Target, serine/threonine-protein kinase B from Actinomycetes (possibly a single domain): MMSAMGRVVTAKENLASRRRYAALHRESFDGGDLVSVRLQQLWFTRCSFRGADLRQATLDGCRFKLCDLRGANLSGASLRGVSFAGCDLTGADLRGADLTGARFGQVLTGTPPHGLTTTTGIKLDNAVLRDLQFDQVIGWPLTG

Starting minibinder, 63 residues: NEKVLKEIMKQVEPVDNQVLSKEEIREAFKKIIKQLKDAGADEDIQLVRDHEKVFLLDAEENQ

Predicted complex (target, then binder):
């Protein structure tokens, strides 16, 4: 993203400047430094955060639809009421994250398993898992 | 008005959860935009149109 003056805007600056409820489509933040970013309930469709560093980010109420979050580092993030629909969270690190009220669900896009959220290898040690909502999730860790 | 915008976005959520044709998307957003105009929240119309554009692009990609 370029500012009005033509200089390159960082991933953190790009996302932090977005209006509450802004819609983002097919944007990539792969490998981005998003540590401690505070987002205003943004709506992401087909965006990518592969390997992005989102440690300690505040993402409460954000919606992710058909997004690629493979290997993203969300440890310690605030994810209260977040929605992941049809997202790929393979290998994502959510240790210590607050997922109170989070949704892991599906989007109807073609023939299943297309549109299902994938959580294979997701790391959840010390995460807050209160009031989770599930709708056909692949690979969720076994509960004890 | 923040309360009006929050309430309007709750009406966008059900559209997001459905597989809809382009025409169905346009009809849903026509109703939502009418509500914004009726509430005097004209400054939020472009935000809602941005969402409509994303929904229309998404419908193309699923065909």
């Amino acid at each position: 993203m370029m500012s009005a003056m033509g200089r390159v805007v960082t991933a953190k600056e790009n996302l932090a400047s977005r209006r509450r409820y802004a819609a983002l489509h097919r944007e990539s933040f792969d490998g981005g430094d998003l540590v401690s970013v505070r987002l205003q309930q943004l709506w992401f469709t087909r965006c990518s955060f592969r390997g992005a560093d989102l440690r300690q980010a505040t993402l409460d109420g954000c919606r992710f639809k058909l997004c690629d979050l493979r290997g993203a580092n969300l440890s310690g993030a605030s994810l209260r009421g977040v929605s992941f629909a049809g997202c790929d969270l393979t290998g994502a690190d959510l240790r210590g994250a607050d997922l109170t009220g989070a949704r892991f669900g599906q989007v109807l896009t073609g023939t299943p398993p297309h549109g299902l959220t994938t959580t294979t290898g997701i790391k959840l040690d010390n995460a807050v898992l209160r009031d989770l909502q599930f709708d056909q999730v692949i690979g969720w860790p076994l509960t004890g | 008005n923040e309360k009006v915008l929050k309430e309007i976005m709750k009406q966008v959520e059900p559209v997001d959860n459905q597989v809809l044709s382009k025409e169905e998307i346009r009809e849903a957003f026509k109703k939502i935009i009418k509500q914004l105009k009726d509430a005097g929240a004209d400054e939020d119309i472009q935000l809602v149109r941005d969402h409509e554009k994303v929904f229309l692009l998404d419908a193309e990609e699923n065909q």

The site spans target strands bearing A23, H25, W43, T45, R63 and K65, and loops bearing R19, R20, Y21, R26, R46 and L108. Binder helices 1 and 3 cover the aromatic Y21 and W43, while their acidic side chains meet the surrounding positive charges. All structures and outcomes here are computed predictions, untested by experiment.

Each trial edits the reference, the best design so far, which is initially the starting sequence.

## Trial 1

What happens when D44F and D58Y replace acids in helix 3 with aromatics?

Prediction: The pair is advantageous and becomes the reference. F44 rests against target R19 instead of forming a salt bridge. Y58 trades salt bridges with target R46 and K65 for packing against K65, L66 and T109, plus a hydrogen bond to T109. The added packing may offset the lost charge pairs.

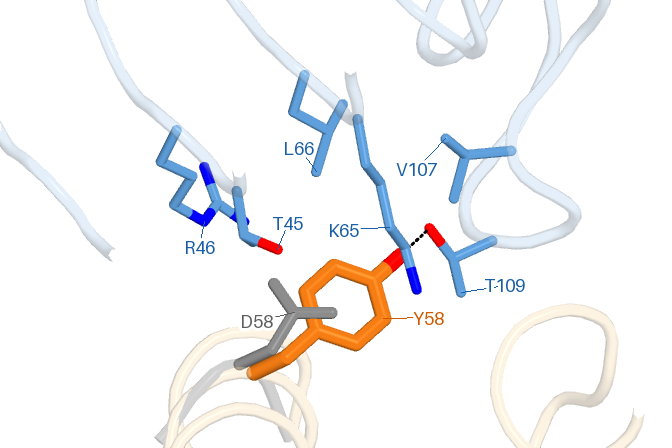
D58Y beside target R46, K65, L66 and T109, with the old side chain gray, the new one orange and target residues blue. Here and below, any dashes link polar atoms that lie close in one sampled model; some don't hold up in repeat predictions, and the text doesn't count them.

## Trial 2

How do E43Y and L47I fare in helix 3?

Prediction: They score far below the reference. Binder position 43 only grazes target R19 either way. I47 keeps the leucine's contact with target Y21 and adds R19, which binder F44 loses. Isoleucine branches near the backbone and may fit this helical position poorly.

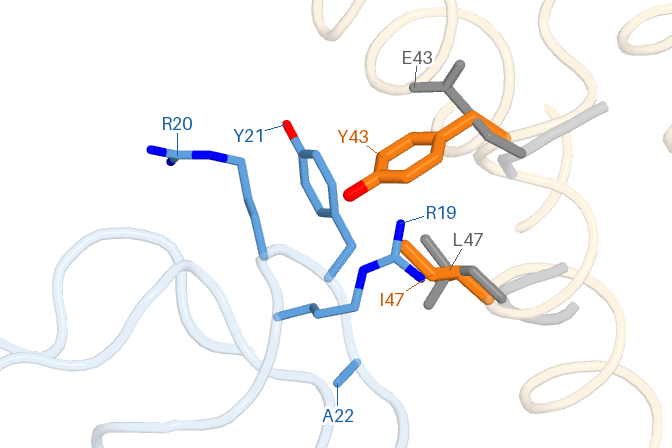
L47I and E43Y near target R19 and Y21.

## Trial 3

And if L47I comes with E13D in helix 1?

Prediction: Binding is again expected to be much weaker. The shorter D13 leaves target W43 and forms a salt bridge with R63. I47 shifts from target Y21 to R19, which binder F44 loses. Suspicion falls on the shared L47I, though it is never tried alone.

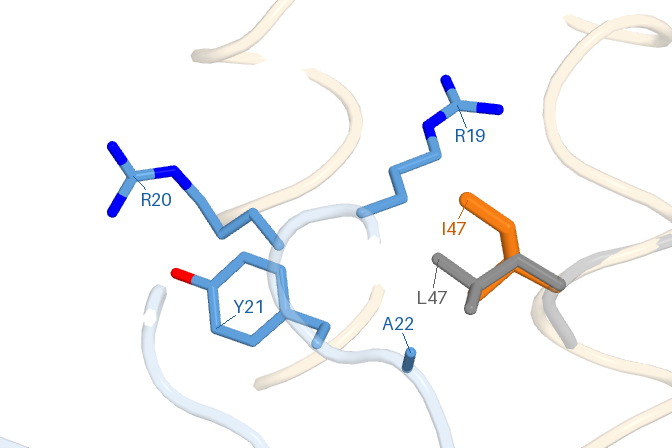
L47I beside target R19 and Y21.

## Trial 4

What do E2Y and D16W do in helix 1?

Prediction: The variant scores below the reference. Y2 leans on target R20, which the glutamate only brushed. W16 contacts target W43, R63, F64 and K65 and keeps the hydrogen bond to K65's backbone, but cannot make the aspartate's salt bridges with R63 and K65. Extra surface may not repay that loss.

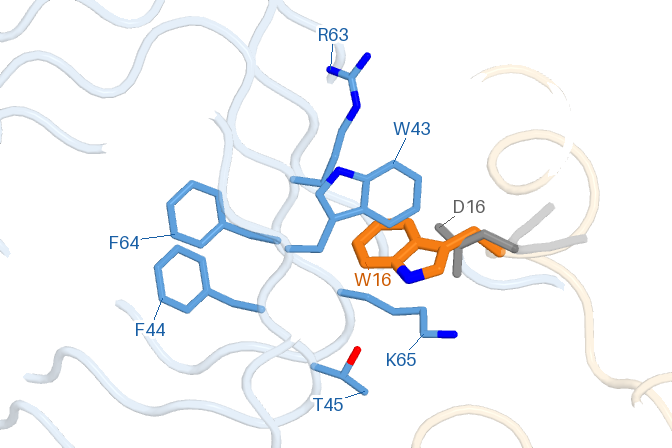
D16W among target W43, R63, F64 and K65.

## Trial 5

How does helix 1 respond to L5F and E13R?

Prediction: The pair is very damaging. F5 meets target Y21, as the leucine did. Position 13 gives up packing against target W43 and puts a positive charge near R63, so repulsion is a plausible cause. Binder M9 also loses target Y21.

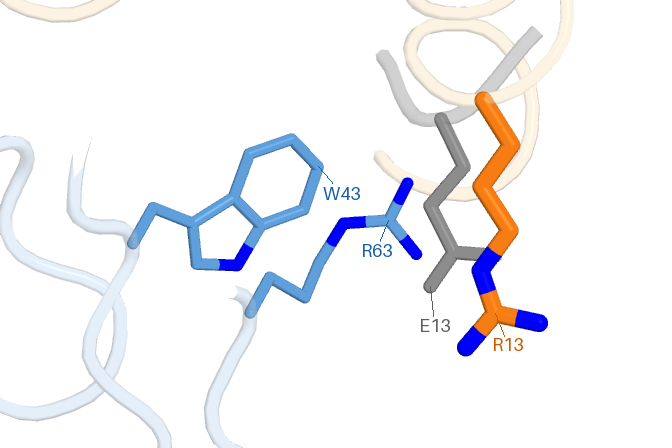
E13R near target W43 and R63.

## Trial 6

What about glutamine in both helices, through N17Q and L47Q?

Prediction: This design is predicted to bind far more weakly. Binder position 17 stays at the fringe. Q47 leaves target Y21 to lie against R19 and hydrogen-bond to the backbone of R20. A polar contact seems a poor substitute for leucine against an aromatic ring.

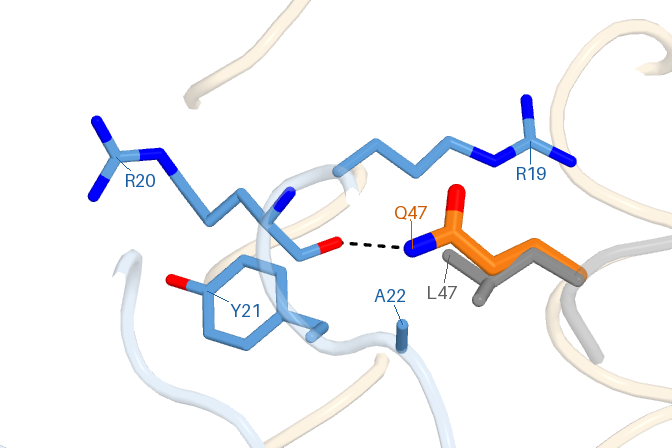
L47Q beside target R19, R20 and Y21.

## Trial 7

Where do E2R and L47F lead?

Prediction: They score far below the reference. The binder cannot be placed reliably, so its new contacts are unknown. Phenylalanine may be too bulky where leucine met target Y21, and R2 brings a positive charge to a position near target R20.

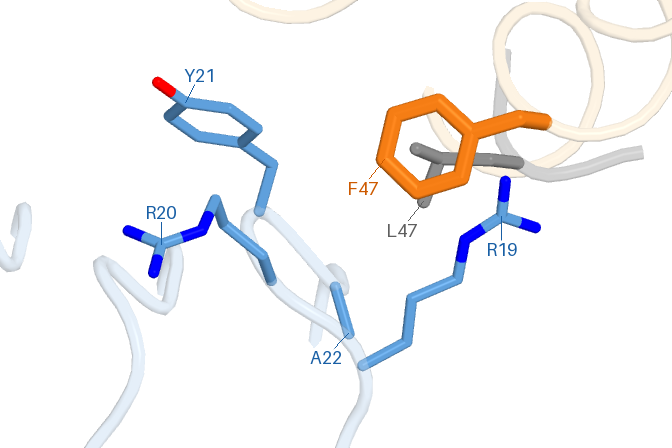
L47F with target R19, R20 and Y21.

## Trial 8

What follows from K6R in helix 1 and V19I in the following loop?

Prediction: Both are tolerated, with about the same score, and the reference stays. Binder position 6 still only skims target Y21. I19 keeps the valine's contact with target L108 and adds T109, without evident benefit.

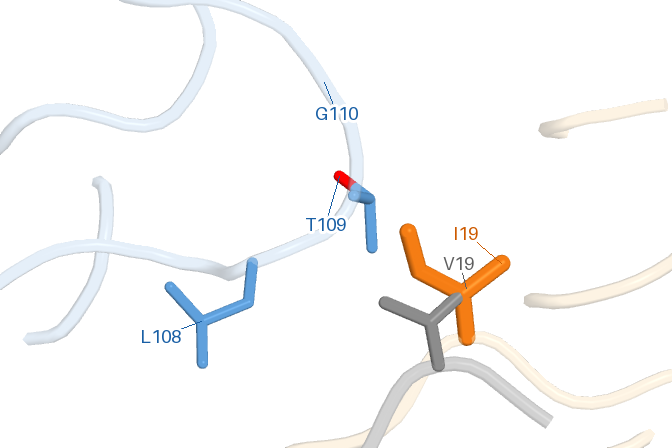
V19I beside target L108 and T109.

## Trial 9

How does E13D fare alongside V19F?

Prediction: Predicted binding is weaker. D13 again exchanges target W43 for a salt bridge with R63, while F19 covers target L108 and T109, and binder F44 loses target R19. Glutamate's extra length may matter for reaching W43, but the phenylalanine could also be responsible.

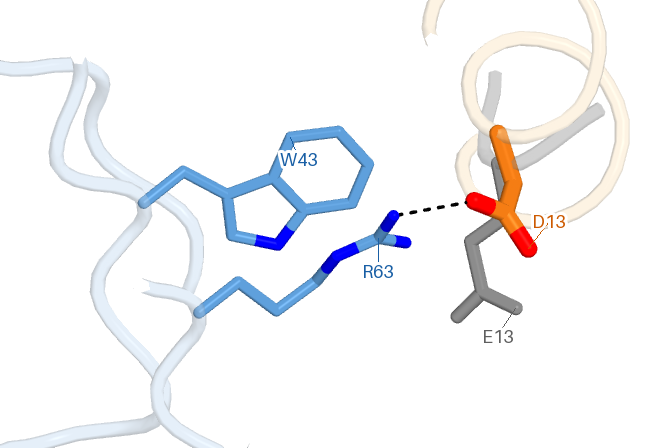
E13D near target W43 and R63.

## Trial 10

What do H51Y and Y58L bring to helix 3?

Prediction: Together they are highly damaging. No dependable binding geometry emerges. In the reference, H51 sits against target A23 and W43 and hydrogen-bonds to the backbone of Y21, a niche tyrosine may overfill. Leucine also cannot supply Y58's hydrogen bond to target T109.

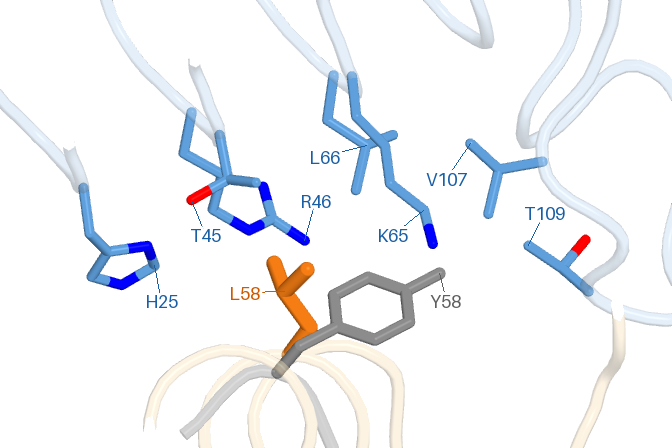
Y58L with target R46, K65, L66 and T109.

## Trial 11

Now D16Q with V19F: which way does the prediction move?

Prediction: The design falls below the reference. Q16 retains target W43 and the hydrogen bond to K65's backbone, but loses the salt bridges with R63 and K65. F19 leaves target L108 and merely brushes G110. Either lost charge or lost loop packing could explain the drop.

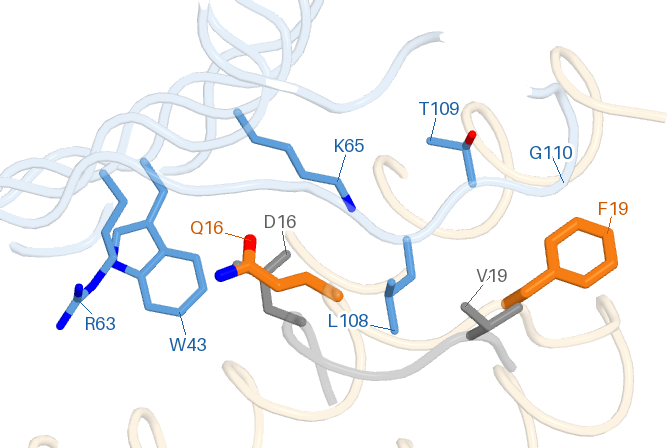
D16Q and V19F near target W43, R63, K65, L108 and G110.

## Trial 12

What happens with H51F and N62H in helix 3?

Prediction: Modelled binding is much weaker. The binder's placement is uncertain. Phenylalanine cannot make H51's hydrogen bond to the backbone of target Y21, and histidine may not reproduce N62's bond to target R46. As in trial 10, a larger ring at 51 is suspect.

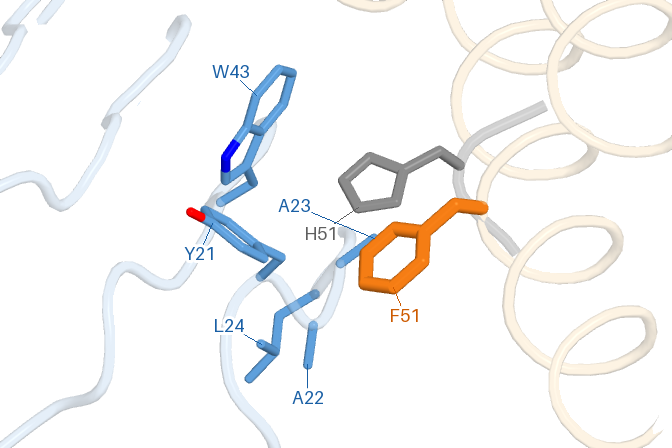
H51F, laid onto the earlier design's pose, among target Y21, A23 and W43.

## Trial 13

How do M9Q, L57I and N62D act together?

Prediction: They score far below the reference. No trustworthy complex is produced. Previously M9 lay across target Y21 and W43, L57 met H25, and N62 hydrogen-bonded to R46. Making position 9 polar may be costly, but the edits cannot be separated.

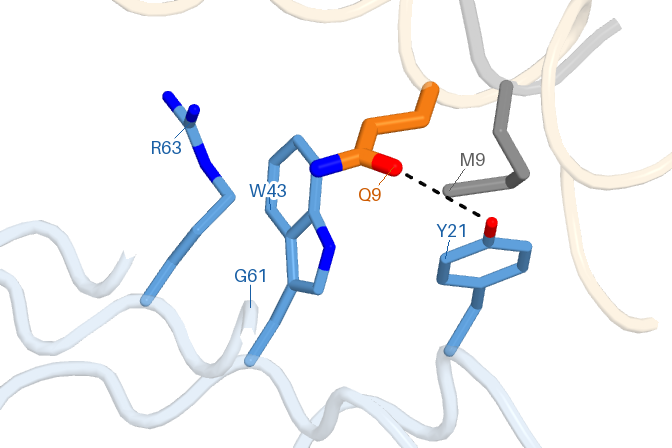
M9Q with target Y21 and W43.

## Trial 14

What comes of V19K with Y58D?

Prediction: The pair is tolerated, scoring about level, and the reference is unchanged. K19 gives up firm contact with target L108 and only grazes that loop. D58 exchanges the tyrosine's packing and hydrogen bond for salt bridges with target R46 and K65. The edits may each be neutral, or may cancel.

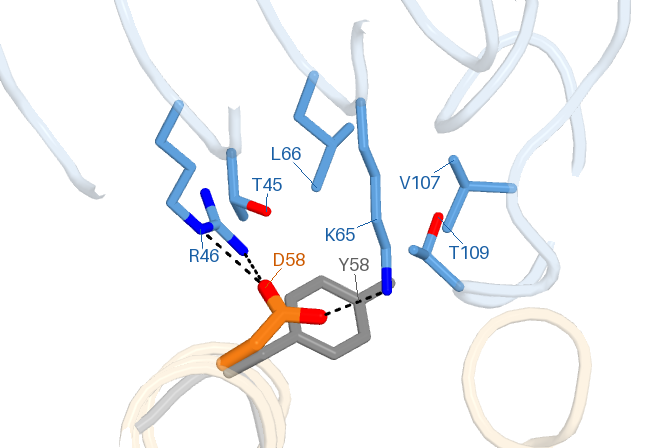
Y58D beside target R46, K65 and T109.

## Trial 15

What is the effect of L47T and D50N in helix 3?

Prediction: Binding is predicted to be far weaker. The binder finds no convincing position. D50 made only glancing contact with target A23, so the likelier cause is small, polar threonine replacing leucine against target Y21.

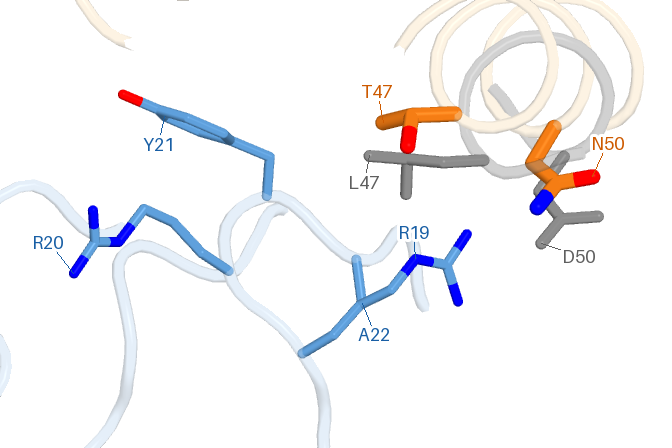
L47T and D50N with target R19, Y21 and A22.

## Trial 16

How does P14A in helix 1 combine with F44D and Y58D?

Prediction: The design scores above the reference and replaces it. D44 regains its salt bridge with target R19, and D58 those with R46 and K65. Position 14 makes no lasting target contact as either residue. Nearby, binder E13 gains packing and a salt bridge with target R63, while D16 loses W43 and the hydrogen bond to K65's backbone.

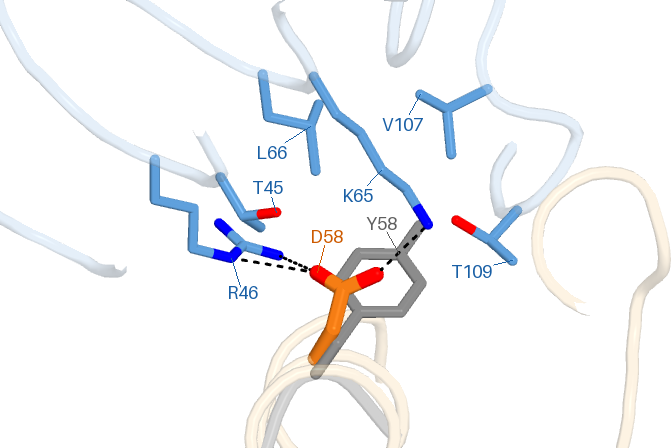
Y58D among target R46, K65, L66 and T109.

## The overall best

The best design comes from trial 16: NEKVLKEIMKQVEAVDNQVLSKEEIREAFKKIIKQLKDAGADEDIQLVRDHEKVFLLDAEENQ

It scores far above the start, with a confidently predicted interface. Because trial 1's edits are reversed, P14A is the only difference from the start and earns the credit. No direct contact explains this. Proline disrupts helical hydrogen bonding, so alanine probably steadies the helix carrying binder E13 and D16.

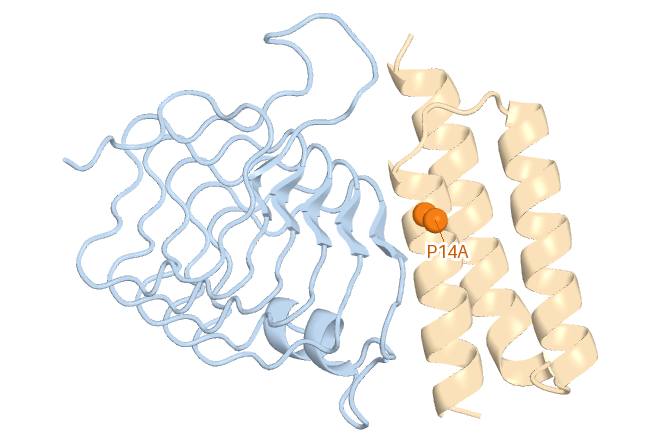
The final complex, target pale blue and binder pale orange, with orange spheres marking the side chain that differs from the start.

## What this target wants

The predictions favor a nonpolar core, with binder L5, M9, V12, L47 and F55 covering target Y21 and W43, and V54 and L57 against target H25. Binder H51 adds a hydrogen bond to the target backbone. Every variant replacing L47 or H51 scores far lower, though always with another edit, so leucine and histidine are the choices to keep.

Around that core, they favor acids facing the target's positive charges: binder E13 with R63, D16 with R63 and K65, D44 with R19, D58 with R46 and K65, and E61 with R26 and R46. Binder N62 hydrogen-bonds to target R46. Positions 44 and 58 also accept aromatics as a pair, and position 19 accepts isoleucine or lysine in the combinations tried.

The predictions discourage a positive charge at binder position 13, removing the charge at 16, phenylalanine at 19, and proline at 14, where a helix-friendly residue helps without touching the target.